# Editing a minibinder against a Pseudomonas fimbrial assembly protein

The starting design is a 75-residue minibinder aimed at a fimbrial assembly protein from the Pseudomonas aeruginosa group.

Target: MKKLITGFALTCLASTAFAASDAYKLDVQLTKDGAVVGAYSAILDDNVTGHYENSQIRPITDWIEIDDKGNSHEKSKPLKVGFIFSGTPRKMSDGKVLLSYDFEYTQLLEMRHEPVADNVNMLLPDTATLAFSSSMFTENGEPVLVKSENQRGKFELSMTVTKQ

Starting design: DIERLKIYHWLDKDNIFNFAVSLNGGPLYYIDGSSAEELLSKVNKVISDFKKEGRSSMTIKILENLKKVIRRPFQ

The predicted pose of the binder on its target:
């Protein structure tokens, strides 16, 4: 809070400058082997976090309970499958925008049902997964590309911040 | 008495299922490695230890059947 020159009336003019604060369009696209597997677009005020989630819950085995009669029962826990993204654009003094982001992508390739006792199956998910958290400078309207490759695919996250 | 066999499972860097088990909130027994032989050796050790501890026949049976699960990705 440095040196407001005049009283509340000029603070209102400074509030006008604040009301004209920068807004950014954030466009996000994730591809796997060239196919789009996730996308997100939002208009965000400076230093405001956008969040996107397109996921489903799939049950996977957590534990097996054996009762005092010797019977067994499978107990499941949730697995999130899909695309989760958070991003925060922040204006820097040189006019560039720092984009801080966190994303996770899980694709369920197969849910294996493995018998381990009479009427009890383990649910074992065979997945392709990718997760990153980072910050990087962006240029107005220019995509930033984050590429990754593992045994399950070639991934490309494209993020574009456009001043509005 | 009720027994709770917690089964942790994950894919390693080669996309092979690995496991860890805990009985009734007890210590973790890792059934992990880079080959079926390694995983089978570790599950056999867990079975041996649980037999010595007098664990239920159903708990032992479930661990014996886990060997079939371990073998399938390598067949």
């Amino acid at each position: 809070m440095k040196k407001l020159i005049t009283g509340f009336a000029l603070t209102c003019l400074a509030s006008t400058a604040f009301a004209a604060s920068d807004a950014y369009k954030l466009d996000v696209q994730l591809t796997k082997d060239g196919a789009v597997v996730g996308a997100y677009s939002a208009i965000l005020d400076d230093n405001v976090t956008g969040h996107y989630e397109n996921s489903q819950i799939r049950p996977i085995t957590d534990w097996i309970e054996i009762d005092d009669k010797g019977n067994s029962h499978e107990k499941s826990k949730p697995l999130k499958v899909g695309f989760i993204f958070s991003g925060t654009p922040r204006k820097m003094s040189d006019g560039k925008v720092l984009l801080s982001y966190d994303f996770e992508y899980t694709q369920l390739l197969e849910m294996r049902h493995e018998p381990v006792a009479d009427n009890v199956n383990m649910l074992l998910p065979d997945t392709a997964t990718l997760a990153f958290s980072s910050s990087m400078f962006t240029e107005n309207g220019e995509p930033v590309l984050v590429k990754s490759e593992n045994q399950r695919g070639k991934f490309e996250l494209s993020m574009t911040v456009t001043k509005q | 008495d009720i027994e709770r066999l917690k089964i942790y499972h994950w894919l390693d860097k080669d996309n092979i299922f690995n496991f860890a088990v805990s009985l009734n909130g007890g210590p973790l027994y890792y059934i992990d490695g880079s080959s079926a032989e390694e995983l089978l050796s570790k599950v056999n050790k867990v079975i041996s230890d649980f037999k010595k501890e007098g664990r239920s026949s159903m708990t032992i049976k479930i661990l014996e059947n886990l060997k079939k699960v371990i073998r399938r990705p390598f067949q």

The binder's first strand lies along target residues T61 to E65. Its second strand reaches target L124 and P125, while its second helix and the following loop rest against target I66, V116 and E114. All structures and binding outcomes here come from prediction, and none has been measured.

Each variant is compared with the working design, the best so far. Residues belong to the binder unless marked as the target's.

## L5→Q, F19→L and I62→V

What do these three edits do together? The variant is predicted to bind much more weakly, with no reliable pose. Previously L5 grazed target I64 and I66, F19 lay against target L124, and I62 met target I66. Each edit removes hydrophobic surface, but their effects cannot be separated.

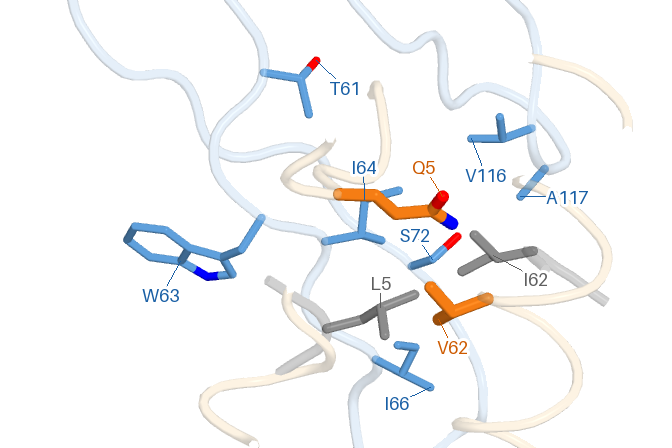
I62→V and L5→Q overlaid on the earlier pose near target I64, I66 and V116, with old side chains gray, new ones orange and target residues blue. The close-ups each come from a single predicted structure, whose polar contacts are dashed; a bond that most other predictions lack is treated as absent in the text.

## L5→G

What about glycine alone at this first-strand position? Again, predicted binding is far weaker and no dependable pose emerges. Since L5 only brushes the target, its side chain may serve mainly to steady the strand or the binder's fold.

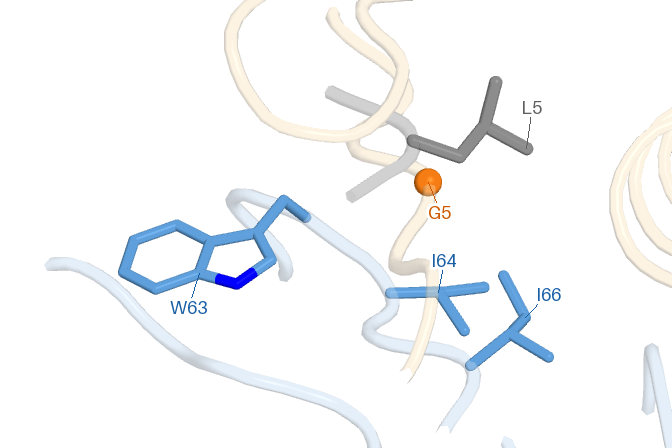
L5→G overlaid on the earlier pose beside target W63, I64 and I66.

## K13→T

How does threonine fare in this loop? It is predicted to bind more weakly. K13 had no lasting target contact, and T13 only skims target Q151. Elsewhere R72 stops packing against target E114, but the local contacts do not explain the loss.

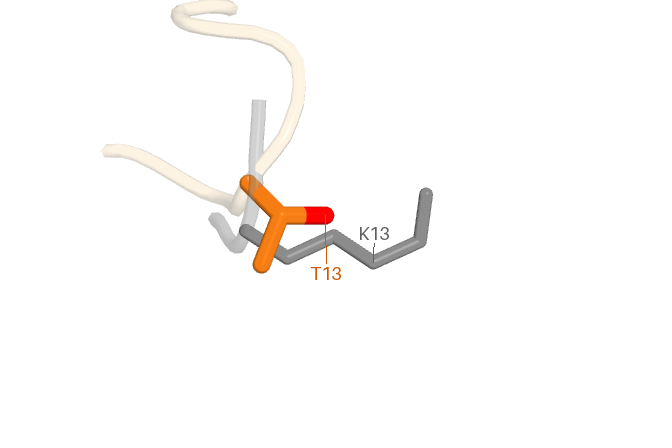
K13→T, with no target residue near enough to draw.

## M58→F

What follows from an aromatic ring in the second helix? The variant is predicted to bind more tightly and becomes the working design. Methionine just grazed target G70 and A117, whereas phenylalanine rests on target I66, D67 and D68. Firmer contact with this stretch probably helps. Elsewhere, F19 gains target M122 and V69 gains a backbone hydrogen bond to target R112, while F17 stops packing on target L124 and P125.

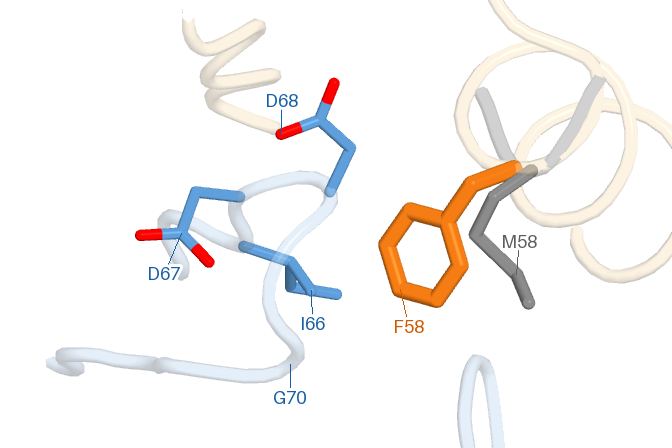
M58→F by target I66, D67 and D68, with the old binder overlaid on the new pose.

## N15→G, F17→N and V69→I

How do two second-strand edits combine with one in the helix? Predicted binding tightens, and all three are carried forward. N15 had no steady contact by now, and G15 brushes target T127 and T129. F17 made only glancing contacts, while N17's amide hydrogen-bonds to the backbone of target P125. The larger I69 keeps valine's contacts and adds target V116. Either gain could matter, but neither is tested alone.

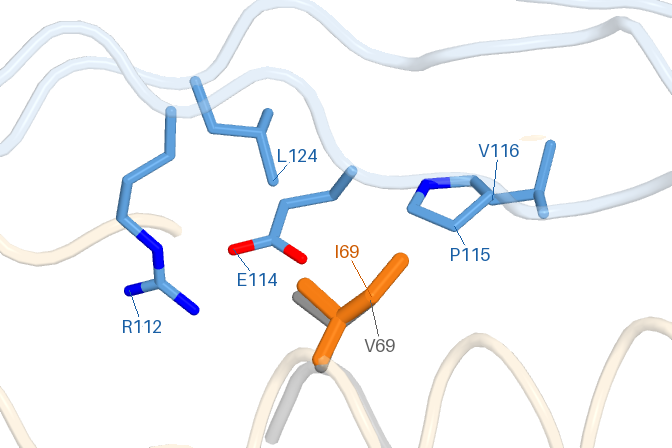
V69→I among target R112, E114 and V116.

## L5→W, I7→L and N17→D

What happens with these edits across both strands? The model expects weaker binding. Positions 5 and 7 keep their backbone hydrogen bonds to target I66 and I64, but the side chain at 7 moves from target M122 to V116. D17 trades the bond to target P125 for a salt bridge with target R112, and I69 loses its bond to that arginine. The new charge pair apparently cannot offset the other changes.

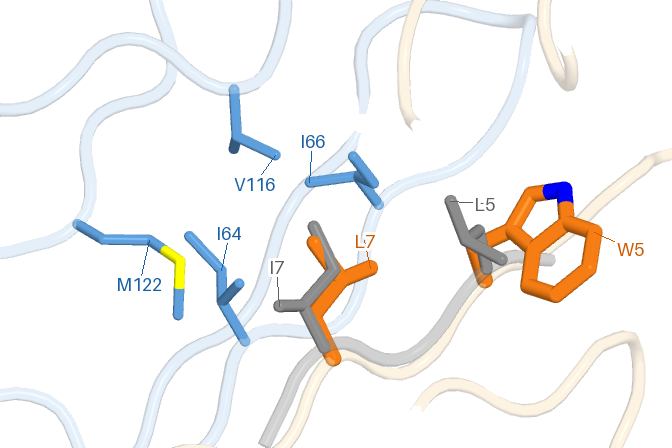
I7→L and L5→W near target I64, I66, V116 and M122.

## E3→A, L11→I and Q75→K

What is the effect of editing both ends and the first strand? Binding is predicted to be much weaker, and no convincing pose remains. E3 had bonded through its backbone to target D68, L11 had rested on target P125, and Q75 had scarcely met the target. Alanine retains those backbone groups, so the cause is unclear.

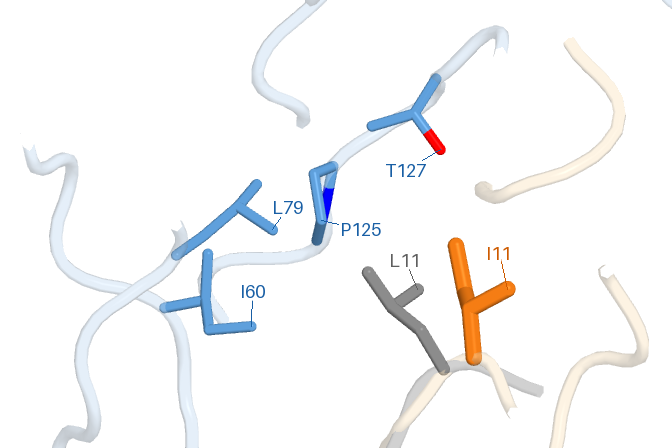
L11→I overlaid on the earlier pose near target I60, L79 and P125.

## D1→S, Y8→P and F58→I

How does this trio fare? It is predicted to bind far more weakly. The pose shifts: E3 now pairs with target I66 instead of D68, and L5 with target I64. P8 loses tyrosine's contact with target W63, I58 keeps target I66 but leaves D67 and D68, and S1 remains marginal. Proline, which lacks a backbone NH and disrupts strands, is a plausible cause.

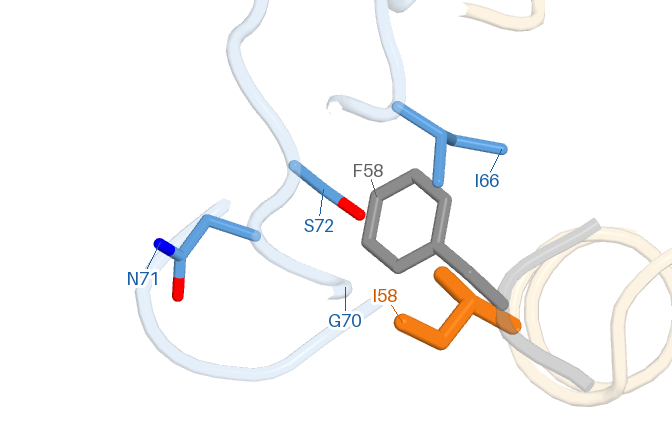
F58→I near target I66 and G70, with the old binder overlaid on the new pose.

## Y8→V, R72→E and F74→L

What comes of a charge reversal and two smaller side chains? Predicted binding weakens sharply. R72 formed salt bridges with target E110 and E114. E72 pairs with target R112 instead, but sits near the like charge of target E114. V8 loses target W63, and L74 moves from target D126 to R112. Charge and packing may both contribute.

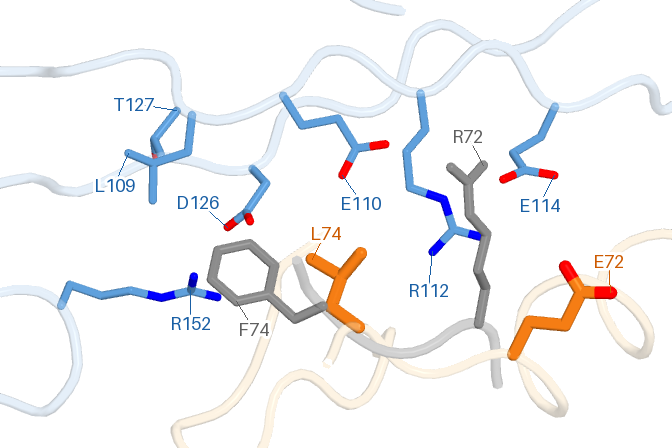
R72→E and F74→L near target E110, R112, E114 and D126.

## R4→Y, N65→D and F74→Y

What do two tyrosines and an aspartate do? This variant is expected to bind more weakly. Y4 lies against target E65 and D67 as arginine did, though without a positive charge to complement them. D65 still touches target V116 but loses the hydrogen bond to its backbone, and Y74 leaves target D126. No single edit can be blamed.

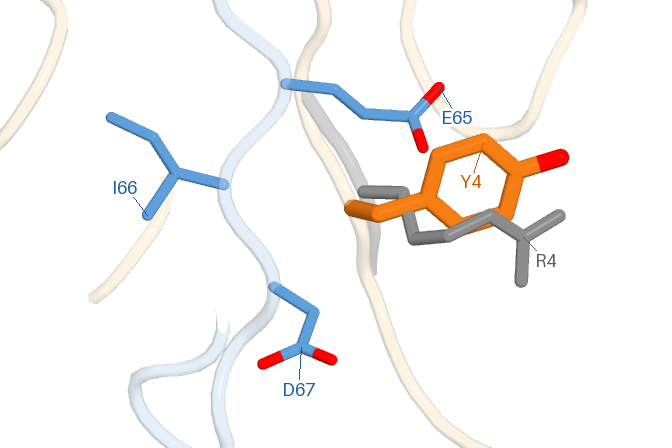
R4→Y beside target E65, I66 and D67.

## Q75→V

Does valine at the last position matter? Predicted binding hardly changes, so the working design keeps glutamine, which grazes target E110, D126 and R152. Valine packs against target D126 and bonds through its backbone to target R152, perhaps offset by R72 no longer packing on target E114.

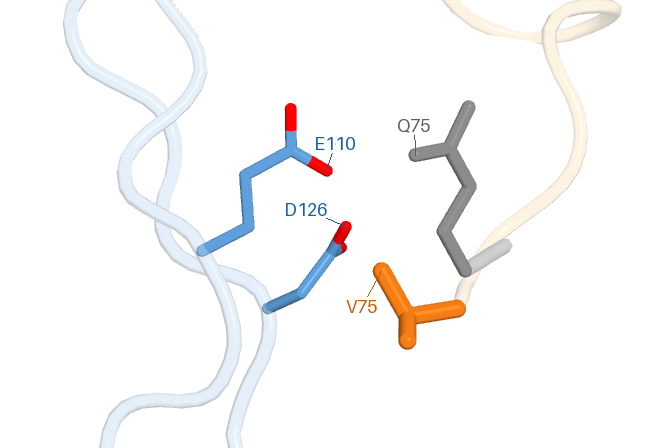
Q75→V near target E110 and D126.

## E3→A, L5→F and K6→T

What about three edits where the first strand begins? The prediction is much weaker binding, without a settled pose. E3 and L5 had paired with the backbone of target D68 and I66, while K6 lay across target W63 and E65. Changing their side chains may unsettle that pairing.

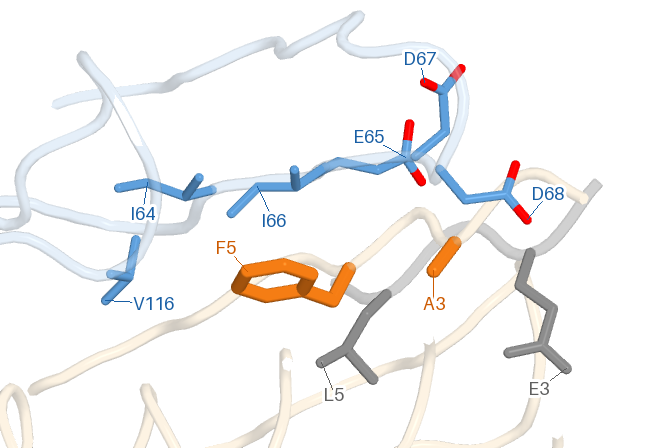
L5→F and E3→A overlaid on the earlier pose along target I64 to D68.

## Y8→F, F58→W and Q75→L

How do two aromatic swaps and a terminal leucine compare? Predicted binding is about the same, and the edits are not kept. F8 still meets target W63, suggesting that tyrosine's hydroxyl is dispensable. W58 covers the same target residues as phenylalanine, and L75 gives up only faint contacts.

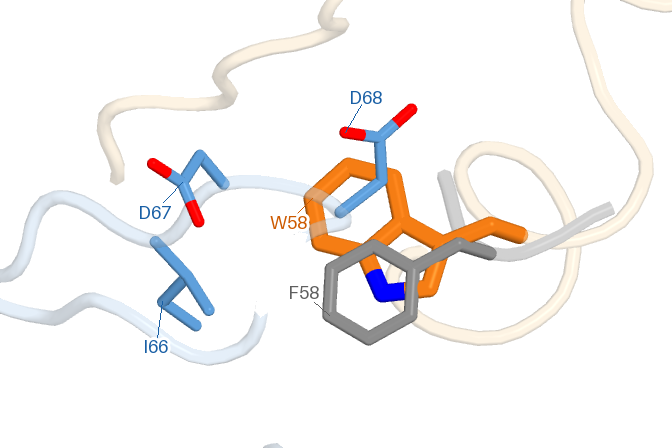
F58→W against target I66, D67 and D68.

## N65→Y

What does tyrosine do at this helix position? It leaves predicted binding essentially level and is not adopted. Asparagine's hydrogen bond to the backbone of target V116 gives way to packing across target P115, V116 and A117, which may be an even trade.

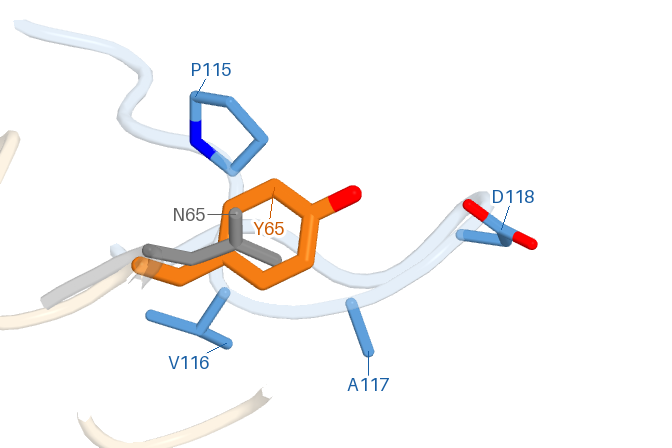
N65→Y beside target P115, V116 and A117.

## Q75→R

And arginine at the last position? The model sees no real change in binding, so glutamine stays. R75 gains a backbone hydrogen bond to target R152 but no salt bridge with the nearby acids. As with valine, R72 stops packing against target E114.

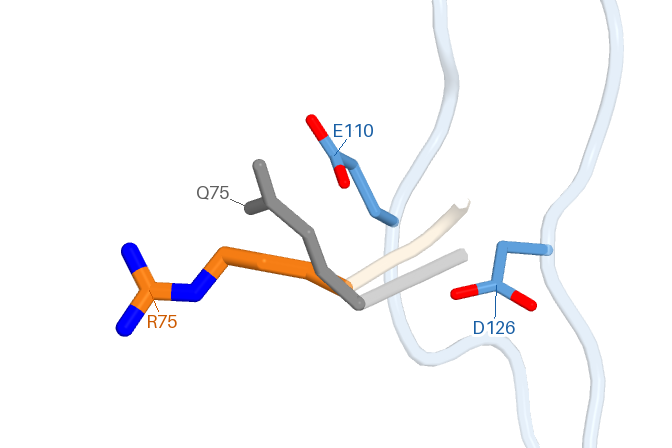
Q75→R near target E110 and D126.

## L5→I, I7→T and L66→N

What results from replacing these three hydrophobic residues? The variant is predicted to bind far more weakly and finds no reliable pose. L5 and I7 had paired with target I66 and I64, and I7 also packed on target M122. L66 had no steady target contact, so asparagine there might instead disturb the binder's fold.

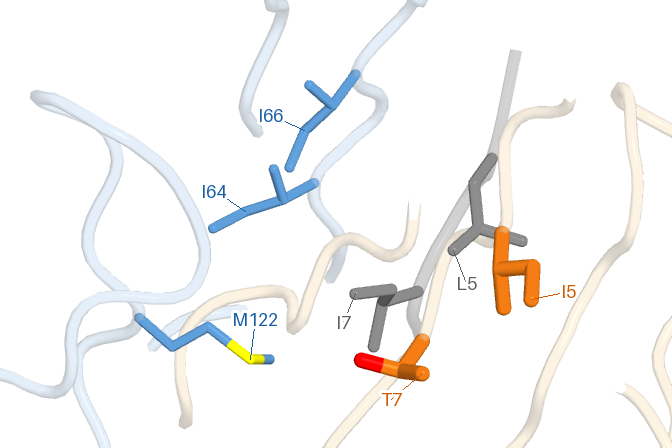
I7→T and L5→I overlaid on the earlier pose near target I64, I66 and M122.

## F58→K, I62→T and P73→L

How do two polar helix edits and a loop leucine fare? Predicted binding holds about steady, and none is carried forward. K58 keeps only target D68, whose charge it may complement. T62 loses most of isoleucine's packing, while L73 reaches target L124, where proline had no lasting contact. Gains may be balancing losses.

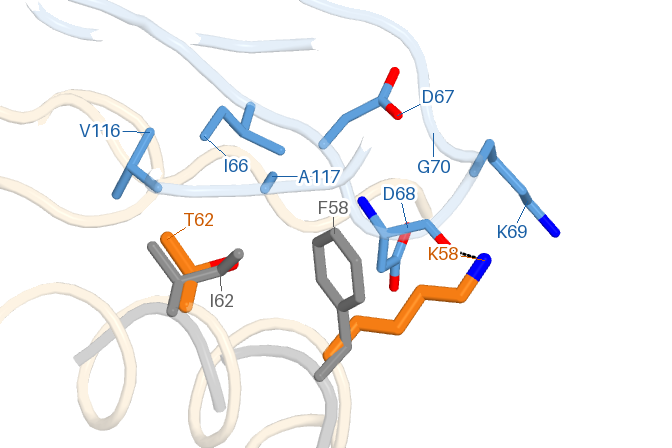
F58→K and I62→T near target I66, D68, V116 and A117.

## I62→T

What does that threonine do alone? Binding is again predicted to be similar, and isoleucine stays. I62 packs against target I66, V116 and A117, whereas T62 merely brushes the first two, so close packing here seems dispensable.

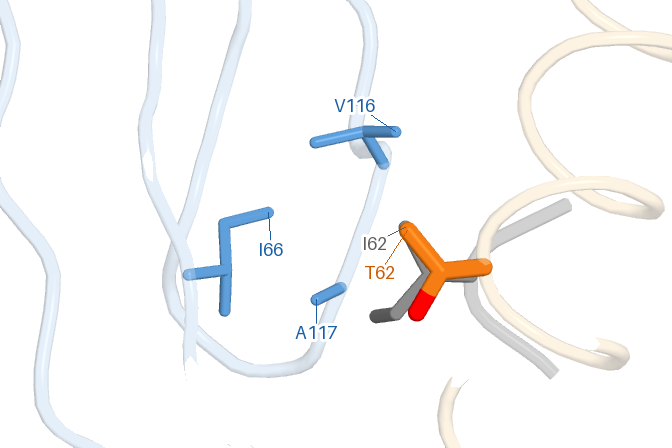
I62→T beside target I66, V116 and A117.

## What this target wants

The best design carries N15→G, F17→N, M58→F and V69→I, and is predicted to bind much more tightly than the start.

Final design: DIERLKIYHWLDKDGINNFAVSLNGGPLYYIDGSSAEELLSKVNKVISDFKKEGRSSFTIKILENLKKIIRRPFQ

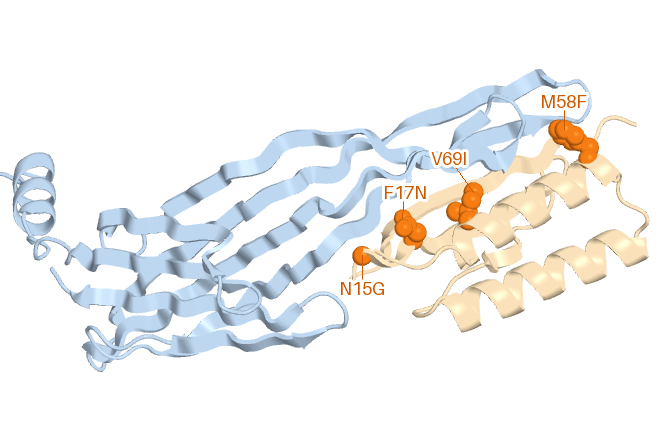
The final complex, with the target pale blue, the binder pale orange and the changed side chains as orange spheres.

The predictions favor an unbroken backbone pairing of binder positions 3, 5, 7 and 9 with target D68, I66, I64 and D62. They favor leucine at 5, an aromatic at 8 against target W63, and hydrophobic residues at 7, 11 and 19 over target M122, L124 and P125.

Phenylalanine at 58 gives the only isolated gain, though tryptophan and lysine are tolerated in combinations. N17 and I69 belong to a favored set, and R72 suits target E110 and E114. Position 62 accepts threonine, 65 accepts tyrosine, and 75 is permissive.

The predictions argue against glycine at 5 and threonine at 13. Proline at 8, a negative charge at 72 and polar replacements for I7 or L66 also look risky, although each was tried only alongside other edits.